# Fitting a nanobody to a DUF3305 domain-containing protein

Let's begin with the surface our binder covers. It belongs to a DUF3305 domain-containing protein, and it takes in helices, strands and loops, with a mixture of polar and hydrophobic side chains.

Here is the target: MQQLDEHKLLQKDESIWPIAFRLVSEEKQVGRWTTLSWTIEDVVLYDQDRVHEIDESKGSYERLLTLYRDERTDYRFNLSSQDPHLFIVCEEENEQLSPLLITAAQSVASSYMDGDYQVLHIKTPLPVQAWMEAFIGRHGELIEFKRKRCKDKKGRSSGN

And here is the starting nanobody: QVQLQESGGGLVQPGGSLRLSCAASGSSFRLYRVGWYRQAPGKQREPVAISATPTYLTYAEPVKGRFTISRDNAQNKVYLQMNSLKPEDTAVYYCWLVDPYTPEESWGQGTQVTVSS

The two are predicted to dock like this:
Amino acid sequence: MQQLDEHKLLQKDESIWPIAFRLVSEEKQVGRWTTLSWTIEDVVLYDQDRVHEIDESKGSYERLLTLYRDERTDYRFNLSSQDPHLFIVCEEENEQLSPLLITAAQSVASSYMDGDYQVLHIKTPLPVQAWMEAFIGRHGELIEFKRKRCKDKKGRSSGN
Amino acid sequence: QVQLQESGGGLVQPGGSLRLSCAASGSSFRLYRVGWYRQAPGKQREPVAISATPTYLTYAEPVKGRFTISRDNAQNKVYLQMNSLKPEDTAVYYCWLVDPYTPEESWGQGTQVTVSS
Repeated sequence: MQQLDEHKLLQKDESIWPIAFRLVSEEKQVGRWTTLSWTIEDVVLYDQDRVHEIDESKGSYERLLTLYRDERTDYRFNLSSQDPHLFIVCEEENEQLSPLLITAAQSVASSYMDGDYQVLHIKTPLPVQAWMEAFIGRHGELIEFKRKRCKDKKGRSSGN
Repeated sequence: QVQLQESGGGLVQPGGSLRLSCAASGSSFRLYRVGWYRQAPGKQREPVAISATPTYLTYAEPVKGRFTISRDNAQNKVYLQMNSLKPEDTAVYYCWLVDPYTPEESWGQGTQVTVSS
């Protein structure tokens, strides 16, 4: 029996969007040495009518792009840029990368700047941009949206 | 599986201070988003302070300027310094964290903070 709650846990909702992608390496020359350069390819957004096969041994991954209310300032900053991006934070070990998380918040991504991590970027797909706008609208823009109705609701902590 | 244990709660007079600590333990985990929630009698559990990263911190409006969240990733500890406490801060305070791979939440058992004359 399929429940609405069970179906919701298996798909996109207002704050979680599963995103599939491929992590691809390419050899590059740096001086006289060969190194690996990593990119993200084959980005696929969750679609309830589509099955995406995930084989991590072949560099295919799925991670949950998750929006948090406390990161809304970063989402607005992202969406207001001329080229909105998503950030895929990867762990680096022995010249191999594996994705840890995906985030729309530049401040979160930038906290992973040591040598154990590498941050890769993808352009934010237009559907994801609209979804982020809806999230901000639902939970309020920065200051103007979150203003309480002090005169009518003094002493009440609505939505807090 | 991560386990969280809070300490540092207690009874304090208005204007006083308390420091809450949360010890995180378990295998195959990494501190990512951590924070403190509270639940006053008869009310819903609400966020108090969230550390999305060691430097990206957010606070609920009633506690801004009075409470400070901090963390020690090396020791897997999270702290909440509470200054200028008011009776309305009386609540059970819960440590909270989120798994970096999925939005799976982990909660502590809670520690009581009572601000009373």

Residues are numbered sequentially along each chain, not by an antibody scheme. Every structure here is modeled, so take each effect on binding as a prediction rather than a measurement. Each trial edits the best design so far, which we'll call the baseline.

## R33S+T53S

We first put serines in place of the binder's Arg33 in CDR1 and Thr53 in CDR2. The starting design has no reliable placement on the target, so we can't say what either touches.

The predicted verdict on R33S+T53S is reduced binding, and we keep the starting design. The variant can't be placed either, leaving no contacts to explain the loss.

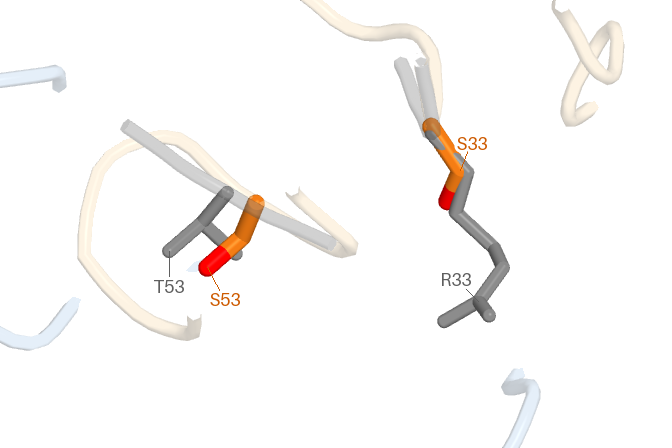
R33S+T53S, with the old binder laid onto the new pose, has old side chains in gray and new ones in orange, while target residues, blue in other close-ups, are too distant to draw. These views use one predicted model apiece and draw its polar contacts as dashes; the text goes by what most predictions agree on, which may be fewer bonds.

## Y101I

Next, the binder's Tyr101 in CDR3, whose contacts are likewise unknown, becomes isoleucine.

Computationally, the binder carrying Y101I binds favorably compared with the baseline, and replaces it. We now have a credible pose, in which Ile101 just grazes the target's Leu100. So light a contact explains little, though a smaller side chain may let the loop settle.

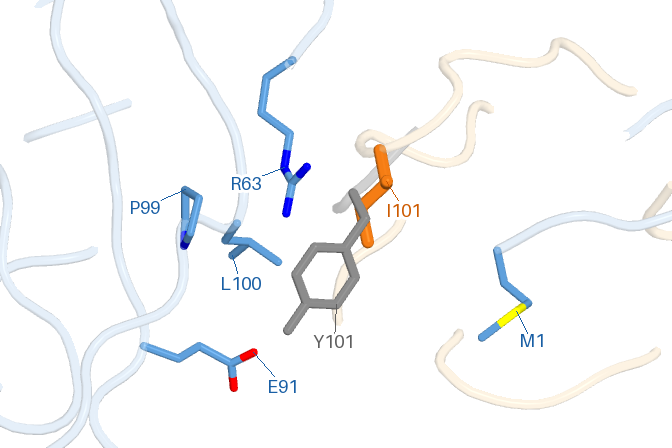
Y101I is shown with target residues including Glu91, Pro99 and Leu100.

## A52I+P100R

The binder's Ala52 in CDR2, which brushes the target's Glu71, becomes isoleucine. Its Pro100 in CDR3, resting against the target's Leu101, becomes arginine.

A52I+P100R leaves us with a stronger predicted binder, and both edits carry forward. Ile52 lies against the target's Asp70 and Glu71, while Arg100 keeps the Leu101 contact and forms a salt bridge to Glu71.

The pose shifts too. The binder's Arg30 trades a hydrogen bond to target Tyr117 for one from its backbone to target Tyr112, its Thr55 gains one to target Ser111, and its Ile50 leaves target Asp70. Charge pairing and fuller packing plausibly help, but we can't divide the credit.

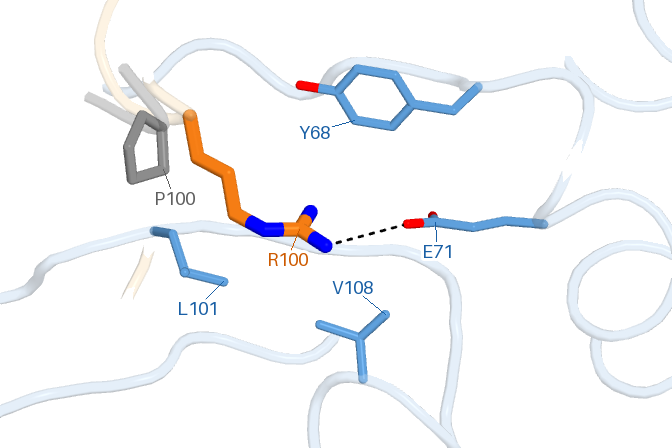
P100R is shown with the target's Tyr68, Glu71, Leu101 and Val108.

## V98H+E104R

In the binder's CDR3, Val98 becomes histidine and Glu104 becomes arginine. The valine leans on the target's Tyr68, and the glutamate only skims the target's Gln3.

Predicted binding under V98H+E104R is essentially preserved, and the baseline stays. In a shifted pose, His98 still leans on Tyr68 and Arg104 skims the target's Asp5, apparently exchanging like for like.

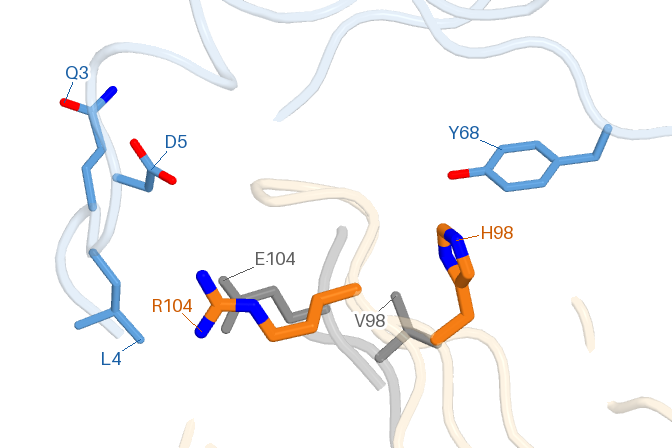
V98H+E104R is shown with the target's Gln3, Leu4, Asp5 and Tyr68.

## R30K+R33Y

Now to the binder's CDR1. Arg30, which lies against target Tyr117 and bonds through its backbone to target Tyr112, becomes lysine. Arg33, which rests on target Tyr68 and forms salt bridges with target Asp70 and Glu71, becomes tyrosine.

The computed verdict on R30K+R33Y is greatly reduced binding, so neither edit stays. No dependable pose remains. Tyrosine can't supply the charge those acids pair with, which is a likely cause, although the lysine may also contribute.

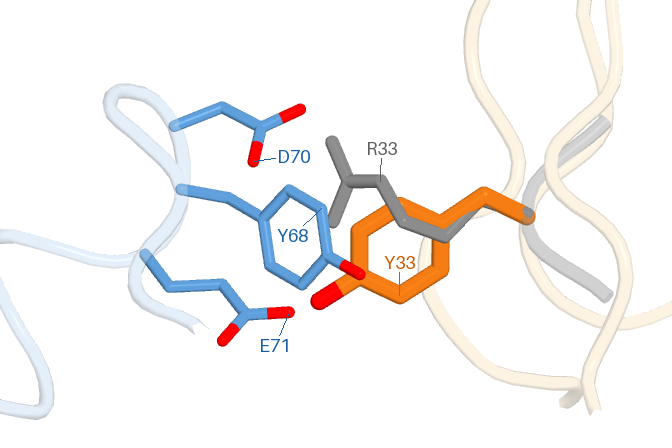
R33Y is laid onto the earlier pose, beside the target's Tyr68, Asp70 and Glu71.

## R33L+P103W

Here leucine replaces the binder's Arg33, the partner of target Tyr68, Asp70 and Glu71. Tryptophan replaces its Pro103 in CDR3, which sits on the target's strand residues Ile16, Leu64 and Thr66.

Computationally, this variant binds very unfavorably compared with the baseline, and we set it aside. It has no trustworthy placement. Lost salt bridges, crowding by the large indole ring, or both could be responsible.

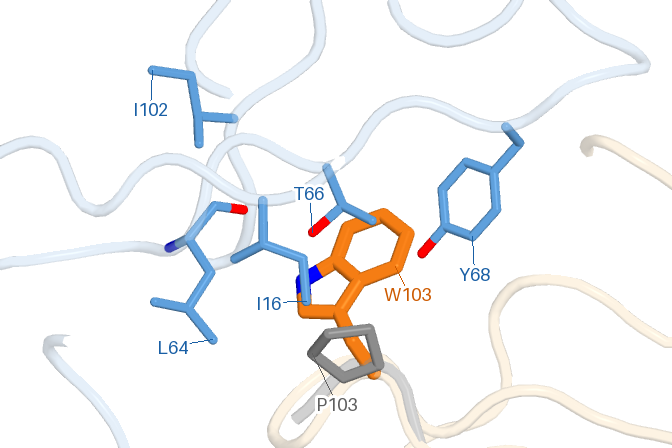
P103W is laid onto the earlier pose, near the target's Ile16, Leu64, Thr66 and Tyr68.

## T53I+R100I

The binder's Thr53 and Arg100 both become isoleucine. Thr53 nestles against Val108, Ser111 and Tyr112 on a target helix, hydrogen-bonding to Ser111. Arg100 pairs with target Glu71 and touches target Leu101.

T53I+R100I leaves a far weaker predicted binder, and the baseline stands. We have no reliable pose to inspect, but isoleucine offers neither a hydroxyl nor a charge, and either loss could matter.

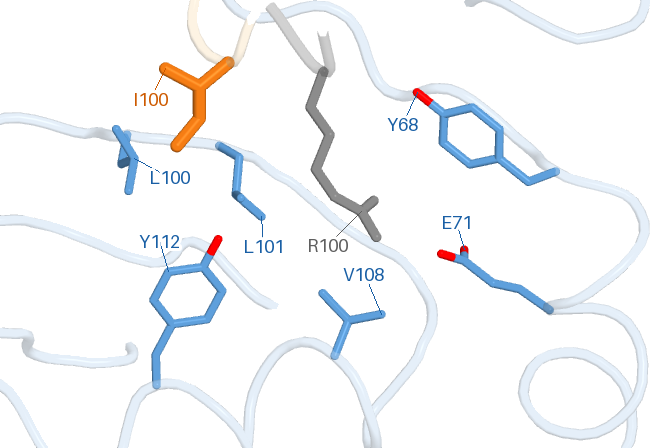
R100I is shown with target residues including Tyr68, Glu71, Leu101 and Val108.

## P103L

This trial changes only the binder's Pro103, over the target's Ile16, Leu64 and Thr66, to leucine.

Predicted binding under P103L is severely impaired, so this variant is dropped. It can't be placed with confidence, and contacts don't tell us why. Leucine ought to suit a largely hydrophobic patch, so perhaps this version of the loop depends on proline's rigidity.

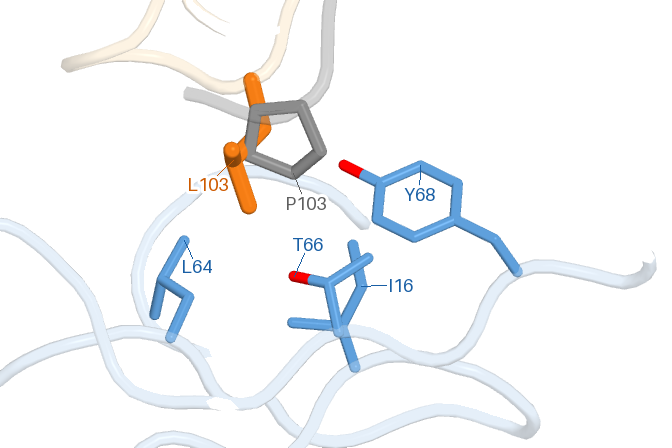
P103L is shown with the target's Ile16, Leu64, Thr66 and Tyr68.

## V98H+P103L

Now the binder's Val98, against target Tyr68, becomes histidine, while its Pro103, on the strand patch, becomes leucine.

The predicted verdict on V98H+P103L is improved binding, and this is our new baseline. His98 stays against Tyr68 and adds a hydrogen bond to it, and Leu103 covers the target's Ile16, Leu64 and Thr66. The binder's Arg30 and Ile101 also settle against target Tyr112 and Leu100, respectively.

Notice that P103L alone is predicted to be very harmful, and V98H is about neutral alongside E104R. The edits appear to cooperate, perhaps because the histidine's hydrogen bond steadies a loop that has lost its proline.

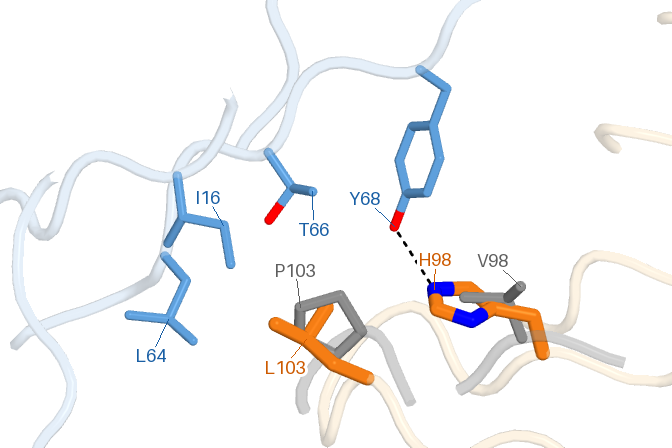
V98H+P103L is shown with the target's Ile16, Leu64, Thr66 and Tyr68.

## D99N+E104R

The binder's Asp99 and Glu104, CDR3 acids with no lasting target contact, become asparagine and arginine.

Computationally, the binder carrying D99N+E104R binds comparably to the baseline, which we keep. Neither new residue engages the target steadily. The binder's Leu31 leaves target Tyr117, and its Thr53 loses both the bond to target Ser111 and the contact with target Tyr112. Either those losses cost little, or the more positive charge offsets them.

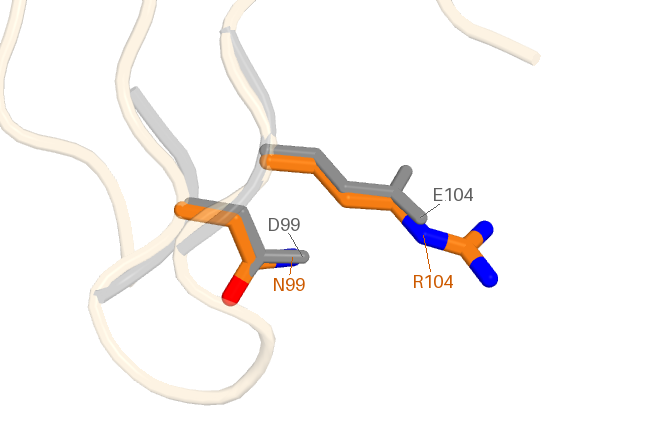
D99N+E104R is shown with no target residue near enough to draw.

## I52F+T58D

In the binder's CDR2, Ile52, against target Asp70 and Glu71, becomes phenylalanine. Thr58, just reaching Asp70, becomes aspartate.

I52F+T58D leaves a weaker binder in the prediction, and we keep neither edit. The pose moves: Phe52 retains only Asp70, and Asp58 has no steady partner. The binder's Pro54 gains target Tyr112, but its Arg30 and Thr53 lose their packing there, and its Leu31 leaves target Tyr117. The ring may be too bulky, or the new acid may be repelled by Asp70.

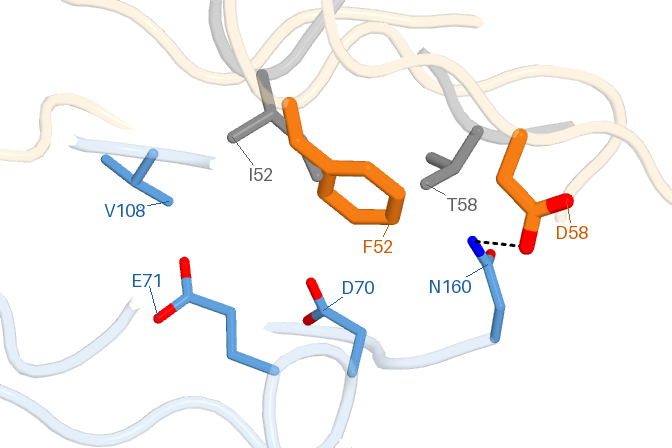
I52F+T58D is shown with the target's Asp70, Glu71, Val108 and Asn160.

## R100I+L103F

The binder's Arg100, paired with target Glu71 and lying along target Leu101 and Val108, becomes isoleucine. Its Leu103, on the strand patch, becomes phenylalanine.

Modeled binding under R100I+L103F is badly impaired, and the baseline holds. As in the other trial with R100I, no convincing pose emerges. That points toward the lost salt bridge, though the aromatic ring may also fit poorly.

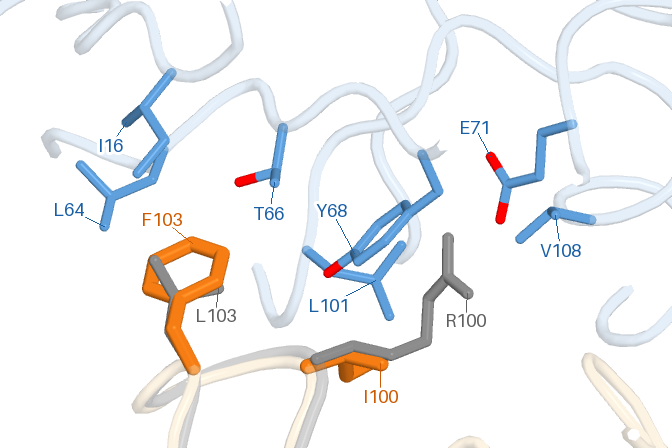
R100I+L103F is laid onto the earlier pose, with target residues including Ile16, Leu64, Glu71 and Leu101.

## H98V+L103A

The binder's His98, hydrogen-bonded to target Tyr68, returns to valine. Its Leu103, spanning target Ile16, Leu64 and Thr66, becomes alanine.

The computed verdict on H98V+L103A is sharply reduced binding, so we decline both. In a shifted pose, Val98 hardly reaches Tyr68 and Ala103 contacts only Ile16. The binder's Arg30 gains a salt bridge to target Glu91 but loses the one to target Asp114, along with its bond to the target's Ser111 backbone and its packing against Tyr112. A looser hold by CDR3 seems to unsettle CDR1 as well.

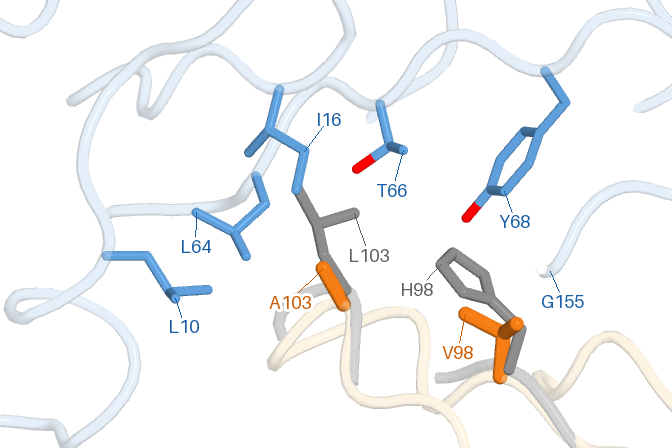
H98V+L103A, with the old binder laid onto the new pose, is shown near the target's Ile16, Leu64, Thr66 and Tyr68.

## E104R

Here the binder's Glu104, which has no steady target partner, becomes arginine on its own.

Computationally, the binder carrying E104R binds about as well as the baseline, which stays. Arg104 does form a salt bridge with the target's Glu6. A bridge at the edge of an interface may simply gain little over contact with water.

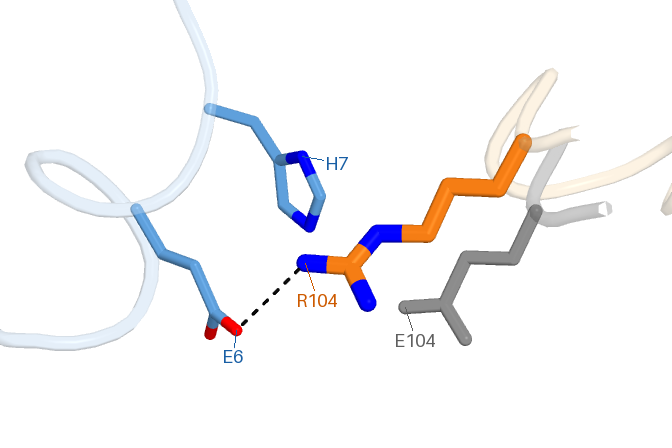
E104R is shown with the target's Glu6 and His7.

## R30H+R100T

The binder's Arg30 becomes histidine and its Arg100 becomes threonine. In this baseline, Arg30 engages the target's Ser111, Tyr112 and Tyr117 and forms salt bridges with its Asp114 and Asp116. Arg100 meets the target's Glu71, Leu101 and Val108.

R30H+R100T leaves a much weaker predicted binder, and the baseline remains. No secure pose is found. These shorter, largely uncharged residues probably can't sustain the salt bridges, though we can't separate their effects.

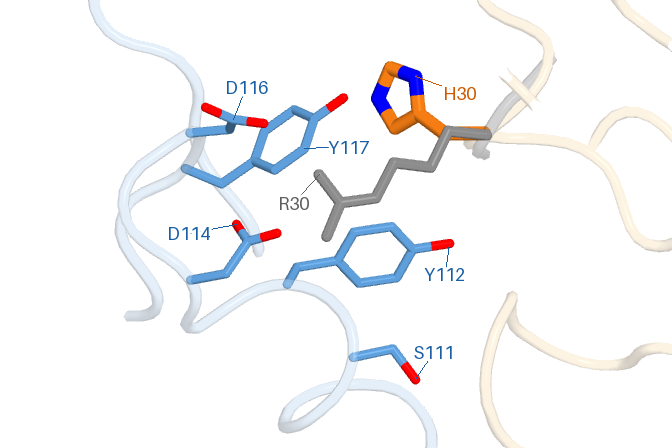
R30H is laid onto the earlier pose, beside the target's Ser111, Tyr112, Asp114, Asp116 and Tyr117.

## A52I+V98H+P100R+Y101I+P103L

The edits carried forward give us the best design overall: QVQLQESGGGLVQPGGSLRLSCAASGSSFRLYRVGWYRQAPGKQREPVAISITPTYLTYAEPVKGRFTISRDNAQNKVYLQMNSLKPEDTAVYYCWLHDRITLEESWGQGTQVTVSS

It is predicted to bind far better than the start, with moderate confidence in the modeled interface.

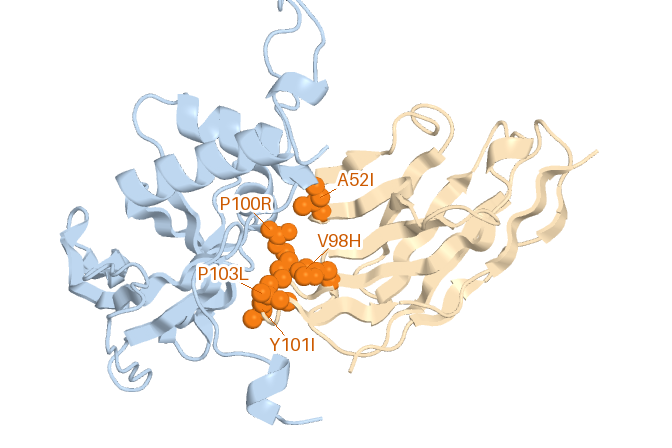
The whole complex shows the target in pale blue and the binder in pale orange, with side chains that differ from the start as orange spheres.

So what does this target want? The predictions favor arginines facing its acids: binder Arg33 at Asp70 and Glu71, binder Arg100 at Glu71, and binder Arg30 at Asp114 and Asp116. They also favor medium-sized aliphatic side chains, with binder Ile52 against target Asp70 and Glu71, and binder Ile101 on target Leu100. Binder Leu103 suits the target's Ile16, Leu64 and Thr66, but in these trials only together with binder His98, which hydrogen-bonds to target Tyr68.

Completing the modeled interface, the binder's Thr53 and Thr55 hydrogen-bond to target Ser111, its Tyr56 bonds to target Asp74, and its Leu31 lies among target Leu100, Tyr112 and Tyr117.

The predictions disfavor replacing those arginines, placing aromatic rings at binder positions 52 or 103, and shrinking 103 to alanine, although each warning rests on paired edits. They give no clear reward for an arginine at binder position 104, so positive charge seems to count where it meets acids within the main interface.